Substitutions in a nanobody directed at a Micrococcales deaminase

The target is a CMP/dCMP-type deaminase domain-containing protein from Micrococcales.

Target sequence: MTHELLPSDAELIEAASALLSRVHDPSTVRVAAAARGVSGAVYLGVSLATPRVKVCAESSAVANAKIGGEEAITTIVSVGLGVDDVPHVINPCGVCRELIPKFGHDLRTLIDTGDGVVAAAAPVELLPMPWIRARSYED

Starting nanobody, numbered sequentially along the chain: DVQLVESGGGVVQPGGSLRLSCVASGYTSRYYINGWYRQAPGKEREKVAHIFSDGSINYADSAKGRFTISRDESKNTVYLQMNSLRPEDTAAYYCRAALIIRRESYWGQGTLVTVSS

The predicted pose of the binder on its target:
Amino acid sequence: MTHELLPSDAELIEAASALLSRVHDPSTVRVAAAARGVSGAVYLGVSLATPRVKVCAESSAVANAKIGGEEAITTIVSVGLGVDDVPHVINPCGVCRELIPKFGHDLRTLIDTGDGVVAAAAPVELLPMPWIRARSYED
Amino acid sequence: DVQLVESGGGVVQPGGSLRLSCVASGYTSRYYINGWYRQAPGKEREKVAHIFSDGSINYADSAKGRFTISRDESKNTVYLQMNSLRPEDTAAYYCRAALIIRRESYWGQGTLVTVSS
Repeated sequence: MTHELLPSDAELIEAASALLSRVHDPSTVRVAAAARGVSGAVYLGVSLATPRVKVCAESSAVANAKIGGEEAITTIVSVGLGVDDVPHVINPCGVCRELIPKFGHDLRTLIDTGDGVVAAAAPVELLPMPWIRARSYED
Repeated sequence: DVQLVESGGGVVQPGGSLRLSCVASGYTSRYYINGWYRQAPGKEREKVAHIFSDGSINYADSAKGRFTISRDESKNTVYLQMNSLRPEDTAAYYCRAALIIRRESYWGQGTLVTVSS
């Protein structure tokens, strides 16, 4: 179940979009992300790609938030560049759907609902049946 | 609906200058990416410049150093100052407004720019 955008969400999308437009490289940097920390500050990230390994933009945005002293993030978005050179909100990959909420506080992920309309989603809406460890390991 | 009207096209000699204007009306949000695109005969439409609502700007490589995008919010007008024009700049130039919160985009009718000796 998706939720309406806040005014600050559009600012986050624009920050990621402006970054992507500046640094986009079809070989190495295809996605940009923006995260809002609990303080309200915005932290940016970019994807890293090689032929065999790709790292999501969201992880570097969260890493930058941690470096900036944030205890958690409250909103995150990622954008890719369309064929017409316009940034679009894109949806997180499965790794990010599981990983990023671990660093969130009431996390809102901005997504494309499939028709180009952006909405906010909670972690359970993006990963309703997450992997659960069968037992605790204390090593 | 958003409407965009371009003006300022014309015929100039190589090395000349032109200033294109795009007057907008009907915005439903302030979060539009404004841009200029061009299409030469027989070619695909290509980005020339984008300006974001926060004032950030991005130029295509072909435009860097010669073209300047700007916006006058009081007039809802986006400009493209084109200097040092070359024959390869000959194209129809289109103004665009793209909403960042949904896939919604509006185009002007285009204005012709011809650079010839």

Every structure and binding outcome here comes from prediction, and none has been measured.

Design 1. The starting binder receives Ile100→Lys/Arg102→Gly in CDR3, where Ile100 packs against the target's helical Ile13 and Glu14, and Arg102 grazes its Gly116 and Val117. The pair pushes predicted binding sharply downward. No reliable pose emerges. A charge beside Ile13 or a more flexible loop could be responsible, but the two cannot be separated.

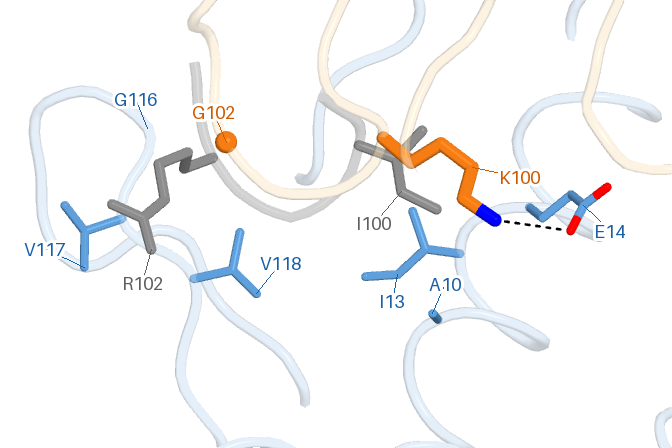
Ile100→Lys/Arg102→Gly near target Ile13, Glu14, Gly116 and Val117, with old side chains in gray, new ones in orange and target residues in blue. The close-ups each come from a single predicted structure, whose polar contacts are dashed; the discussion ignores those that don't recur across predictions.

Design 2. Arg96→Lys alters a CDR3 residue that forms a salt bridge with Asp84 in a target loop. In the model, this variant seems to bind more strongly than the starting binder, and it becomes the parent. Lysine keeps the salt bridge. Its smaller charged tip may fit more easily, although the contacts do not explain the gain.

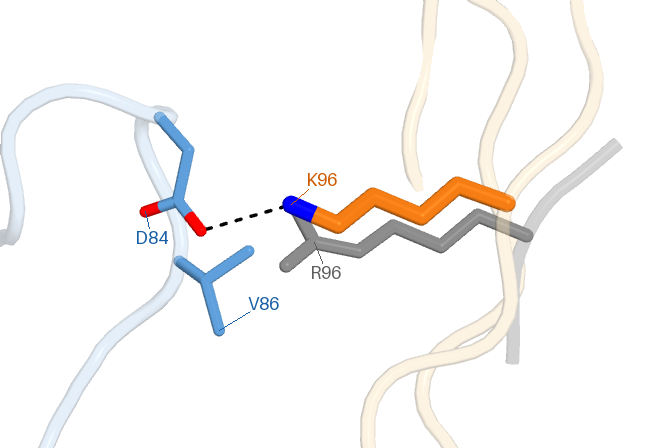
Arg96→Lys beside target Asp84 and Val86.

Design 3. Arg103→Ser replaces a CDR3 residue that bridges to the target's Asp112, hydrogen-bonds to and packs on its His88, and meets its Gly116 through both packing and a backbone hydrogen bond. Under this substitution, predicted affinity moves downward. Serine holds only the Gly116 contacts, and some packing elsewhere is lost. Arginine's reach and charge probably secure this edge of the site.

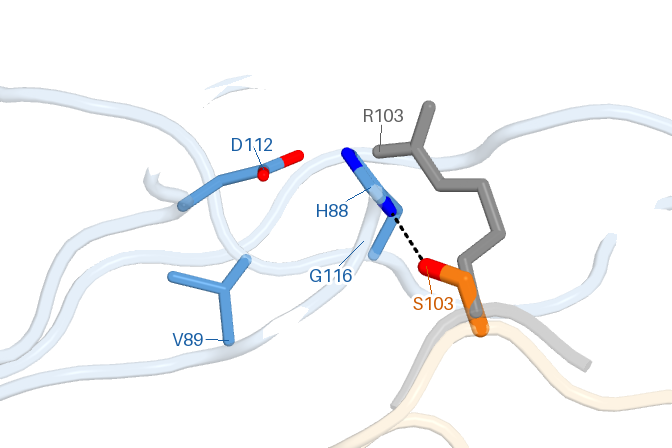
Arg103→Ser with target His88, Asp112 and Gly116.

Design 4. Ser53→Thr adds a methyl group in CDR2, where serine hydrogen-bonds to the target's Glu14 through side chain and backbone. The variant is predicted to perform on par with the parent, which is retained. Threonine keeps a hydrogen bond and packs on Glu14 but loses the backbone bond, while the binder's Arg30 gains a salt bridge to Glu14. The gains and losses apparently cancel.

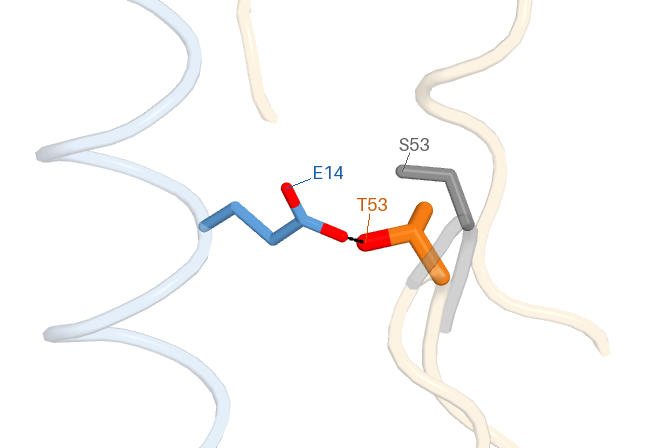
Ser53→Thr beside target Glu14.

Design 5. In Ser56→Ala/Ile101→Lys, the CDR2 serine only brushes the target's Ala18, while the CDR3 isoleucine packs on its Leu5 and Ala10. The prediction is that this variant probably binds far less strongly. The model cannot place it with confidence. Lysine would be ill suited to that nonpolar patch, though a contribution from Ala56 cannot be excluded.

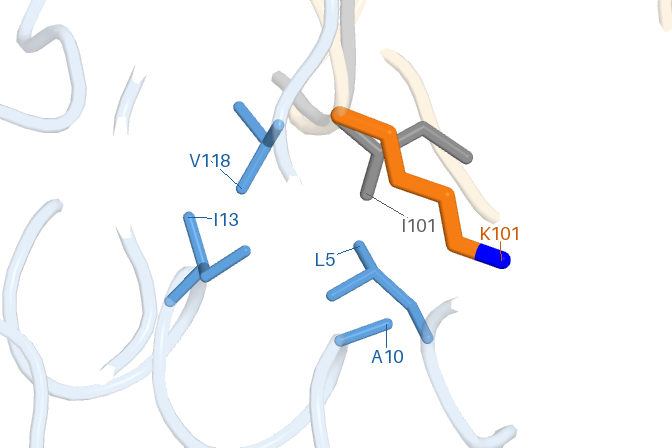
Ile101→Lys among target Leu5, Ala10, Ile13 and Val118.

Design 6. Ile101→Leu/Arg103→Ser changes two CDR3 residues, the first resting on the target's Leu5 and Ala10 and the second engaging its His88, Asp112 and Gly116. For this pair, predicted binding is much looser. No dependable pose is found. Because Arg103→Ser alone costs less, leucine's different branching probably adds to the damage, at least once the arginine is gone.

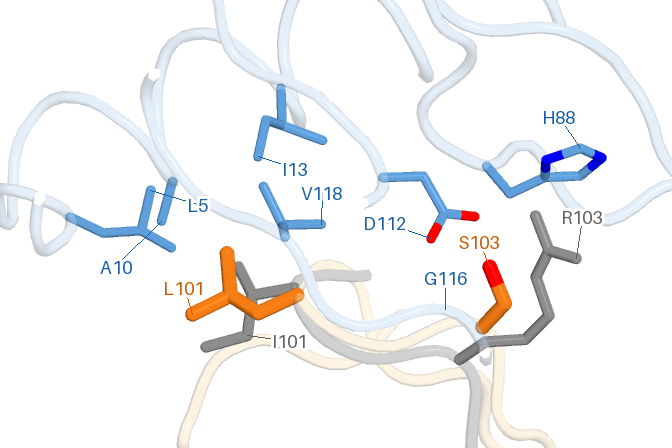
Ile101→Leu/Arg103→Ser near target Leu5, Ala10, His88, Asp112 and Gly116.

Design 7. Tyr31→Thr shortens a CDR1 side chain that packs on Ala10 of the target helix. The substitution drives computed binding steeply downward. Threonine merely skims the target's Glu14, and the binder's Ser53 and Asp54 lose their backbone hydrogen bonds to that residue. Reaching Ala10 may therefore help hold neighbouring CDR2 in place.

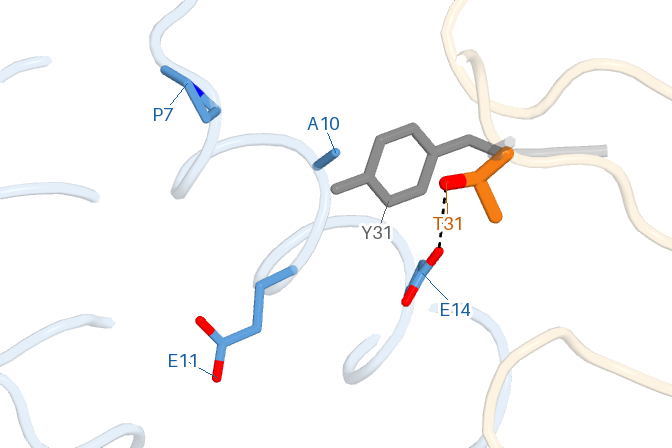
Tyr31→Thr facing target Pro7, Ala10, Glu11 and Glu14.

Design 8. Phe52→Trp enlarges the CDR2 ring that lies along the target helix at Glu14, Ser17, Ala18 and Ser21. In the prediction, the variant appears to bind far less strongly than the parent. No convincing complex forms, which suggests that the larger indole does not fit.

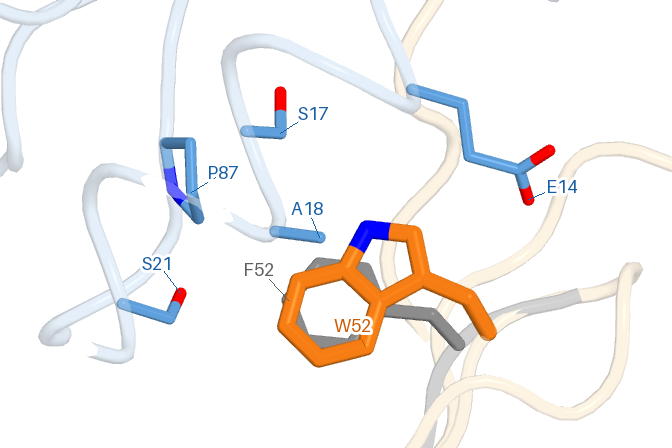
Phe52→Trp against target Glu14, Ser17, Ala18, Ser21 and Pro87.

Design 9. Phe52→Tyr adds a hydroxyl to the same ring, on the same stretch of helix. With this substitution, modelled affinity falls. Tyrosine hydrogen-bonds to the target's Ser21 and reaches its Pro87, but no longer packs on Glu14. The new bond apparently fails to repay the shift in packing, and both variants point to a space sized for phenylalanine.

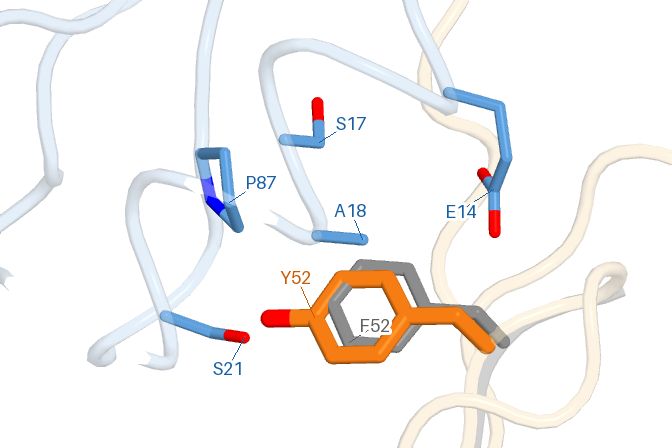
Phe52→Tyr with target Glu14, Ser17, Ala18, Ser21 and Pro87.

Design 10. Lys96→Tyr replaces the CDR3 partner in the salt bridge to the target's Asp84. Against the target, the variant is predicted to perform far worse than the parent. Tyrosine packs on the target's Val86, but the bridge is gone. Since arginine and lysine both form it, positive charge is probably what this position needs.

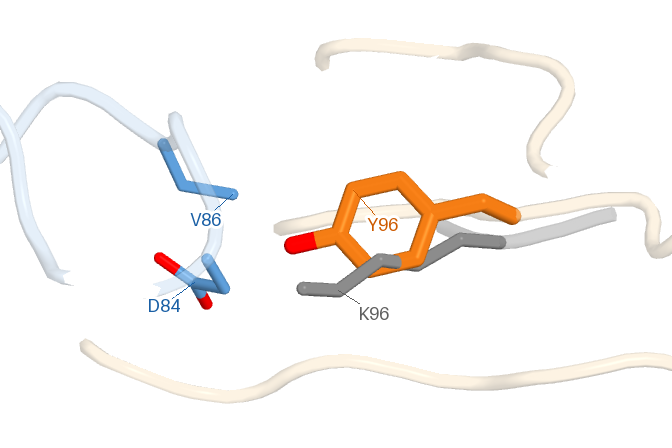
Lys96→Tyr beside target Asp84 and Val86.

Design 11. Ile101→Ala trims the CDR3 side chain that covers the target's Leu5 and Ala10. According to the model, the variant probably binds less strongly. Alanine makes only glancing contacts, and the binder's Ala98 and Ile100 lose packing on the target's Val86 and Glu14, respectively. Isoleucine's bulk likely fills the patch and steadies the loop.

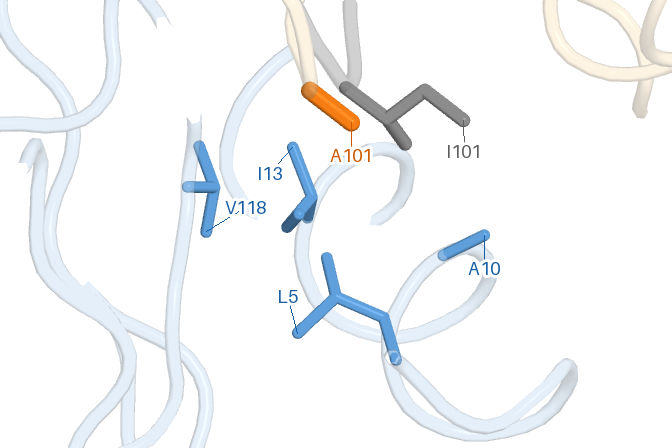
Ile101→Ala among target Leu5, Ala10, Ile13 and Val118.

Design 12. Tyr31→Gln/Ile100→Leu alters the CDR1 contact with the target's Ala10 and the CDR3 contact with its Ile13 and Glu14. As for binding, the prediction is looser than the parent's. Glutamine still reaches Ala10, which may explain why the loss is smaller than with threonine, and leucine keeps Ile13 but not Glu14. Neither substitution can be blamed alone.

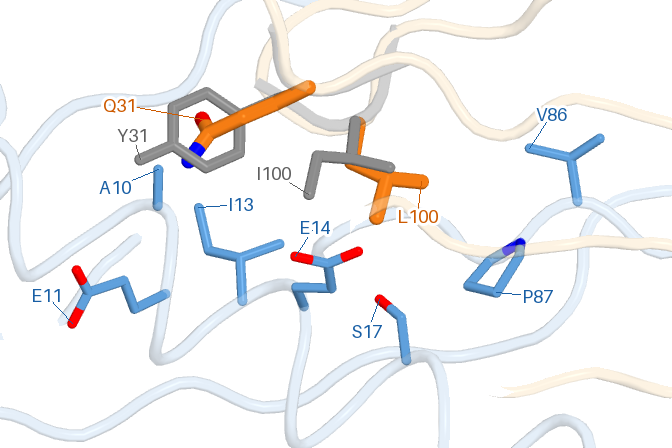
Tyr31→Gln/Ile100→Leu near target Ala10, Glu11, Ile13 and Glu14.

Design 13. Asp54→Phe replaces a CDR2 residue that packs on the target's Glu14 and bonds to it through the backbone, placing two negative charges close together. The substitution pushes predicted binding sharply upward, and the variant becomes the parent. Phenylalanine keeps the backbone bond and spreads over the target's Ala10, Glu11 and Glu14, while the binder's Gly55 and Ser56 gain hydrogen bonds to Glu14. Relief of repulsion and added packing plausibly let the whole turn close around this glutamate.

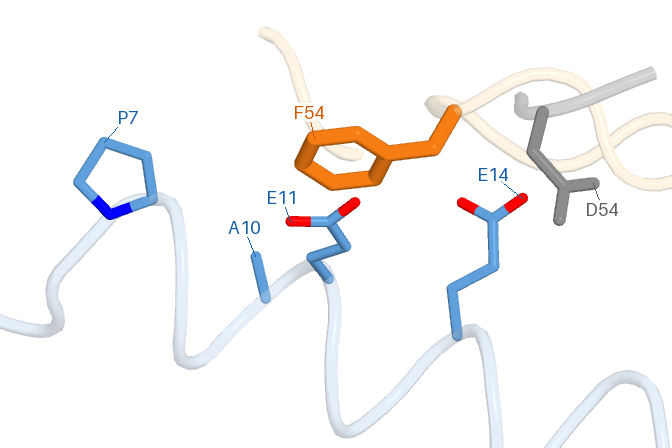
Asp54→Phe over target Pro7, Ala10, Glu11 and Glu14.

Design 14. In Asn58→Gln/Ile100→Val, the CDR2 asparagine touches the target's Ser21 and hydrogen-bonds to its backbone, while the CDR3 isoleucine packs on its Ile13. The modelled variant seems to bind far less strongly than the parent. Glutamine packs on the target's Ser21 and Arg22 without the hydrogen bond, and valine still meets Ile13 with less bulk. Either change could account for the loss.

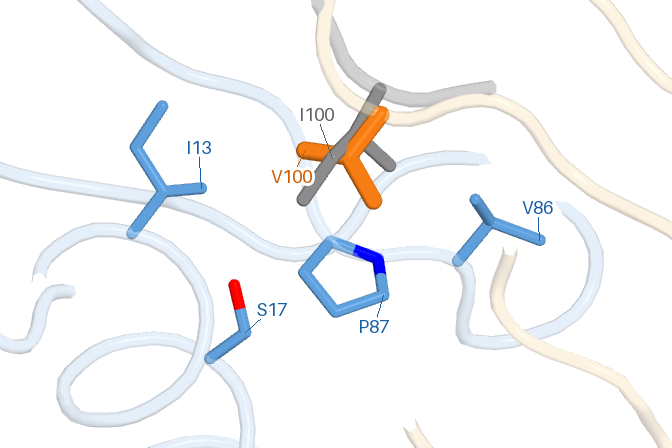
Ile100→Val near target Ile13, Ser17, Val86 and Pro87.

Design 15. Leu99→Ser/Ile100→Leu changes adjacent CDR3 residues, the first without lasting target contact and the second resting on the target's Ile13. Under this pair, predicted affinity moves upward, giving a new parent. Ser99 remains out of contact, Leu100 packs on both Ile13 and Glu14, and the binder's Tyr31 gains the target's Pro7, although some packing elsewhere is lost. The loop may sit more favorably, but neither substitution is isolated, and Leu100 also appears in the weaker design 12.

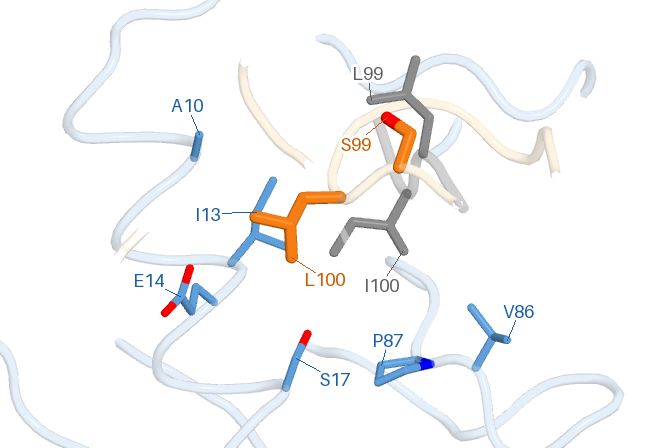
Leu99→Ser/Ile100→Leu near target Ala10, Ile13, Glu14, Val86 and Pro87.

Design 16. Phe54→Pro/Ser56→Asn alters two CDR2 residues that hydrogen-bond to the target's Glu14, the phenylalanine also covering its Ala10 and Glu11. The variant is predicted to perform far worse than the parent. Proline makes no lasting contact, asparagine packs on the target's Ala18 instead, and the binder's Ser53 loses its backbone bond to Glu14. Proline lacks a backbone NH, so it may disrupt the turn's bonding, though Asn56 could contribute.

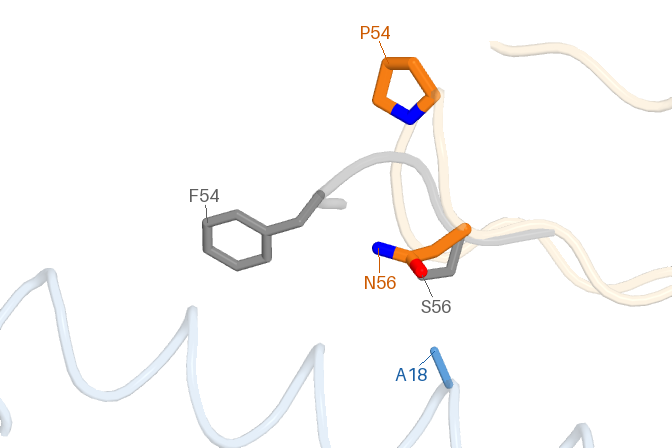
Phe54→Pro/Ser56→Asn near target Ala18, with the old binder laid onto the new pose.

Design 17. His50→Arg/Arg102→Asn involves two light contacts, those of CDR2 His50 with the target's Asp84 to Pro87 and of CDR3 Arg102 with its Gly116 and Val117. On the computed evidence, the variant probably binds much less strongly. It has no trustworthy pose. Arg50 might crowd the interface, or Arg102 might support its loop, but such faint contacts do not explain the result.

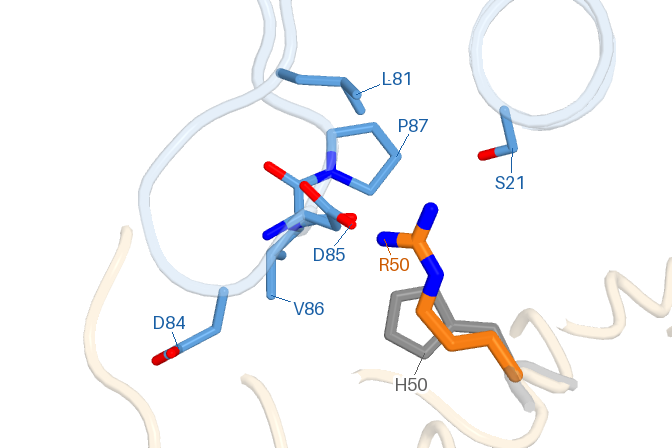
His50→Arg near target Asp84, Asp85, Val86 and Pro87, with the variant laid onto the earlier design's pose.

Design 18. Phe54→Ser exchanges the CDR2 ring on the target's Ala10, Glu11 and Glu14 for a small polar group. Here, predicted binding is much looser than the parent's. Serine hydrogen-bonds to Glu14 through side chain and backbone, but the ring's packing disappears, as do the backbone bonds from the binder's Gly55 and Ser56. Since serine is also uncharged, phenylalanine's advantage probably extends beyond removing aspartate's repulsion.

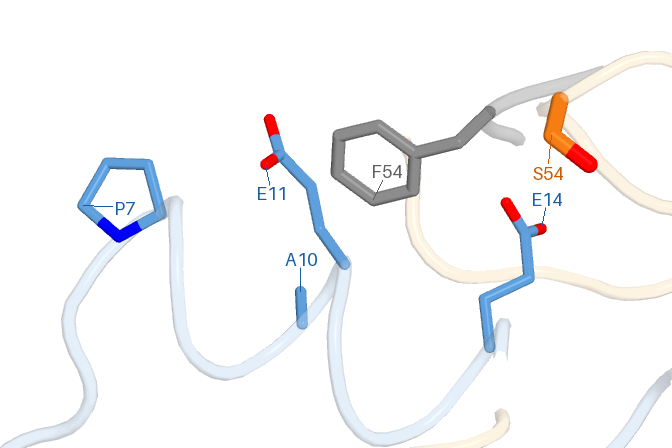
Phe54→Ser facing target Pro7, Ala10, Glu11 and Glu14.

The best binder overall is design 15, which carries Asp54→Phe/Arg96→Lys/Leu99→Ser/Ile100→Leu. It has a confidently modelled interface and is predicted to bind far more strongly than the starting nanobody.

Final sequence: DVQLVESGGGVVQPGGSLRLSCVASGYTSRYYINGWYRQAPGKEREKVAHIFSFGSINYADSAKGRFTISRDESKNTVYLQMNSLRPEDTAAYYCKAASLIRRESYWGQGTLVTVSS

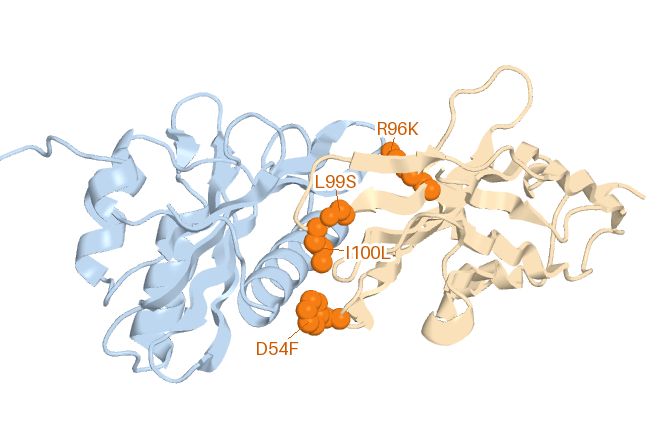
The final complex, with the target in pale blue, the binder in pale orange and side chains that differ from the start as orange spheres.

The predictions favor a binder that covers the target helix with aromatic side chains: Tyr31 on Pro7 and Ala10, Phe54 across Ala10, Glu11 and Glu14, and Phe52 near Ser17. Binder residues 53 to 56 surround the target's Glu14 with hydrogen bonds, with serine or threonine acceptable at 53, and Asn58 bonds to the target backbone at Ser21. In CDR3, the favored side chains are aliphatic at 100 and 101, against the target's Ile13 and Leu5, and positive at 96 and 103, opposite its Asp84 and Asp112.

The predictions disfavor an acidic or small residue at binder position 54, a larger ring at 52, short side chains at 31 and 101, and loss of either salt bridge. Lysine at 100 or 101 and proline at 54 also look best avoided, although each is seen only alongside another substitution.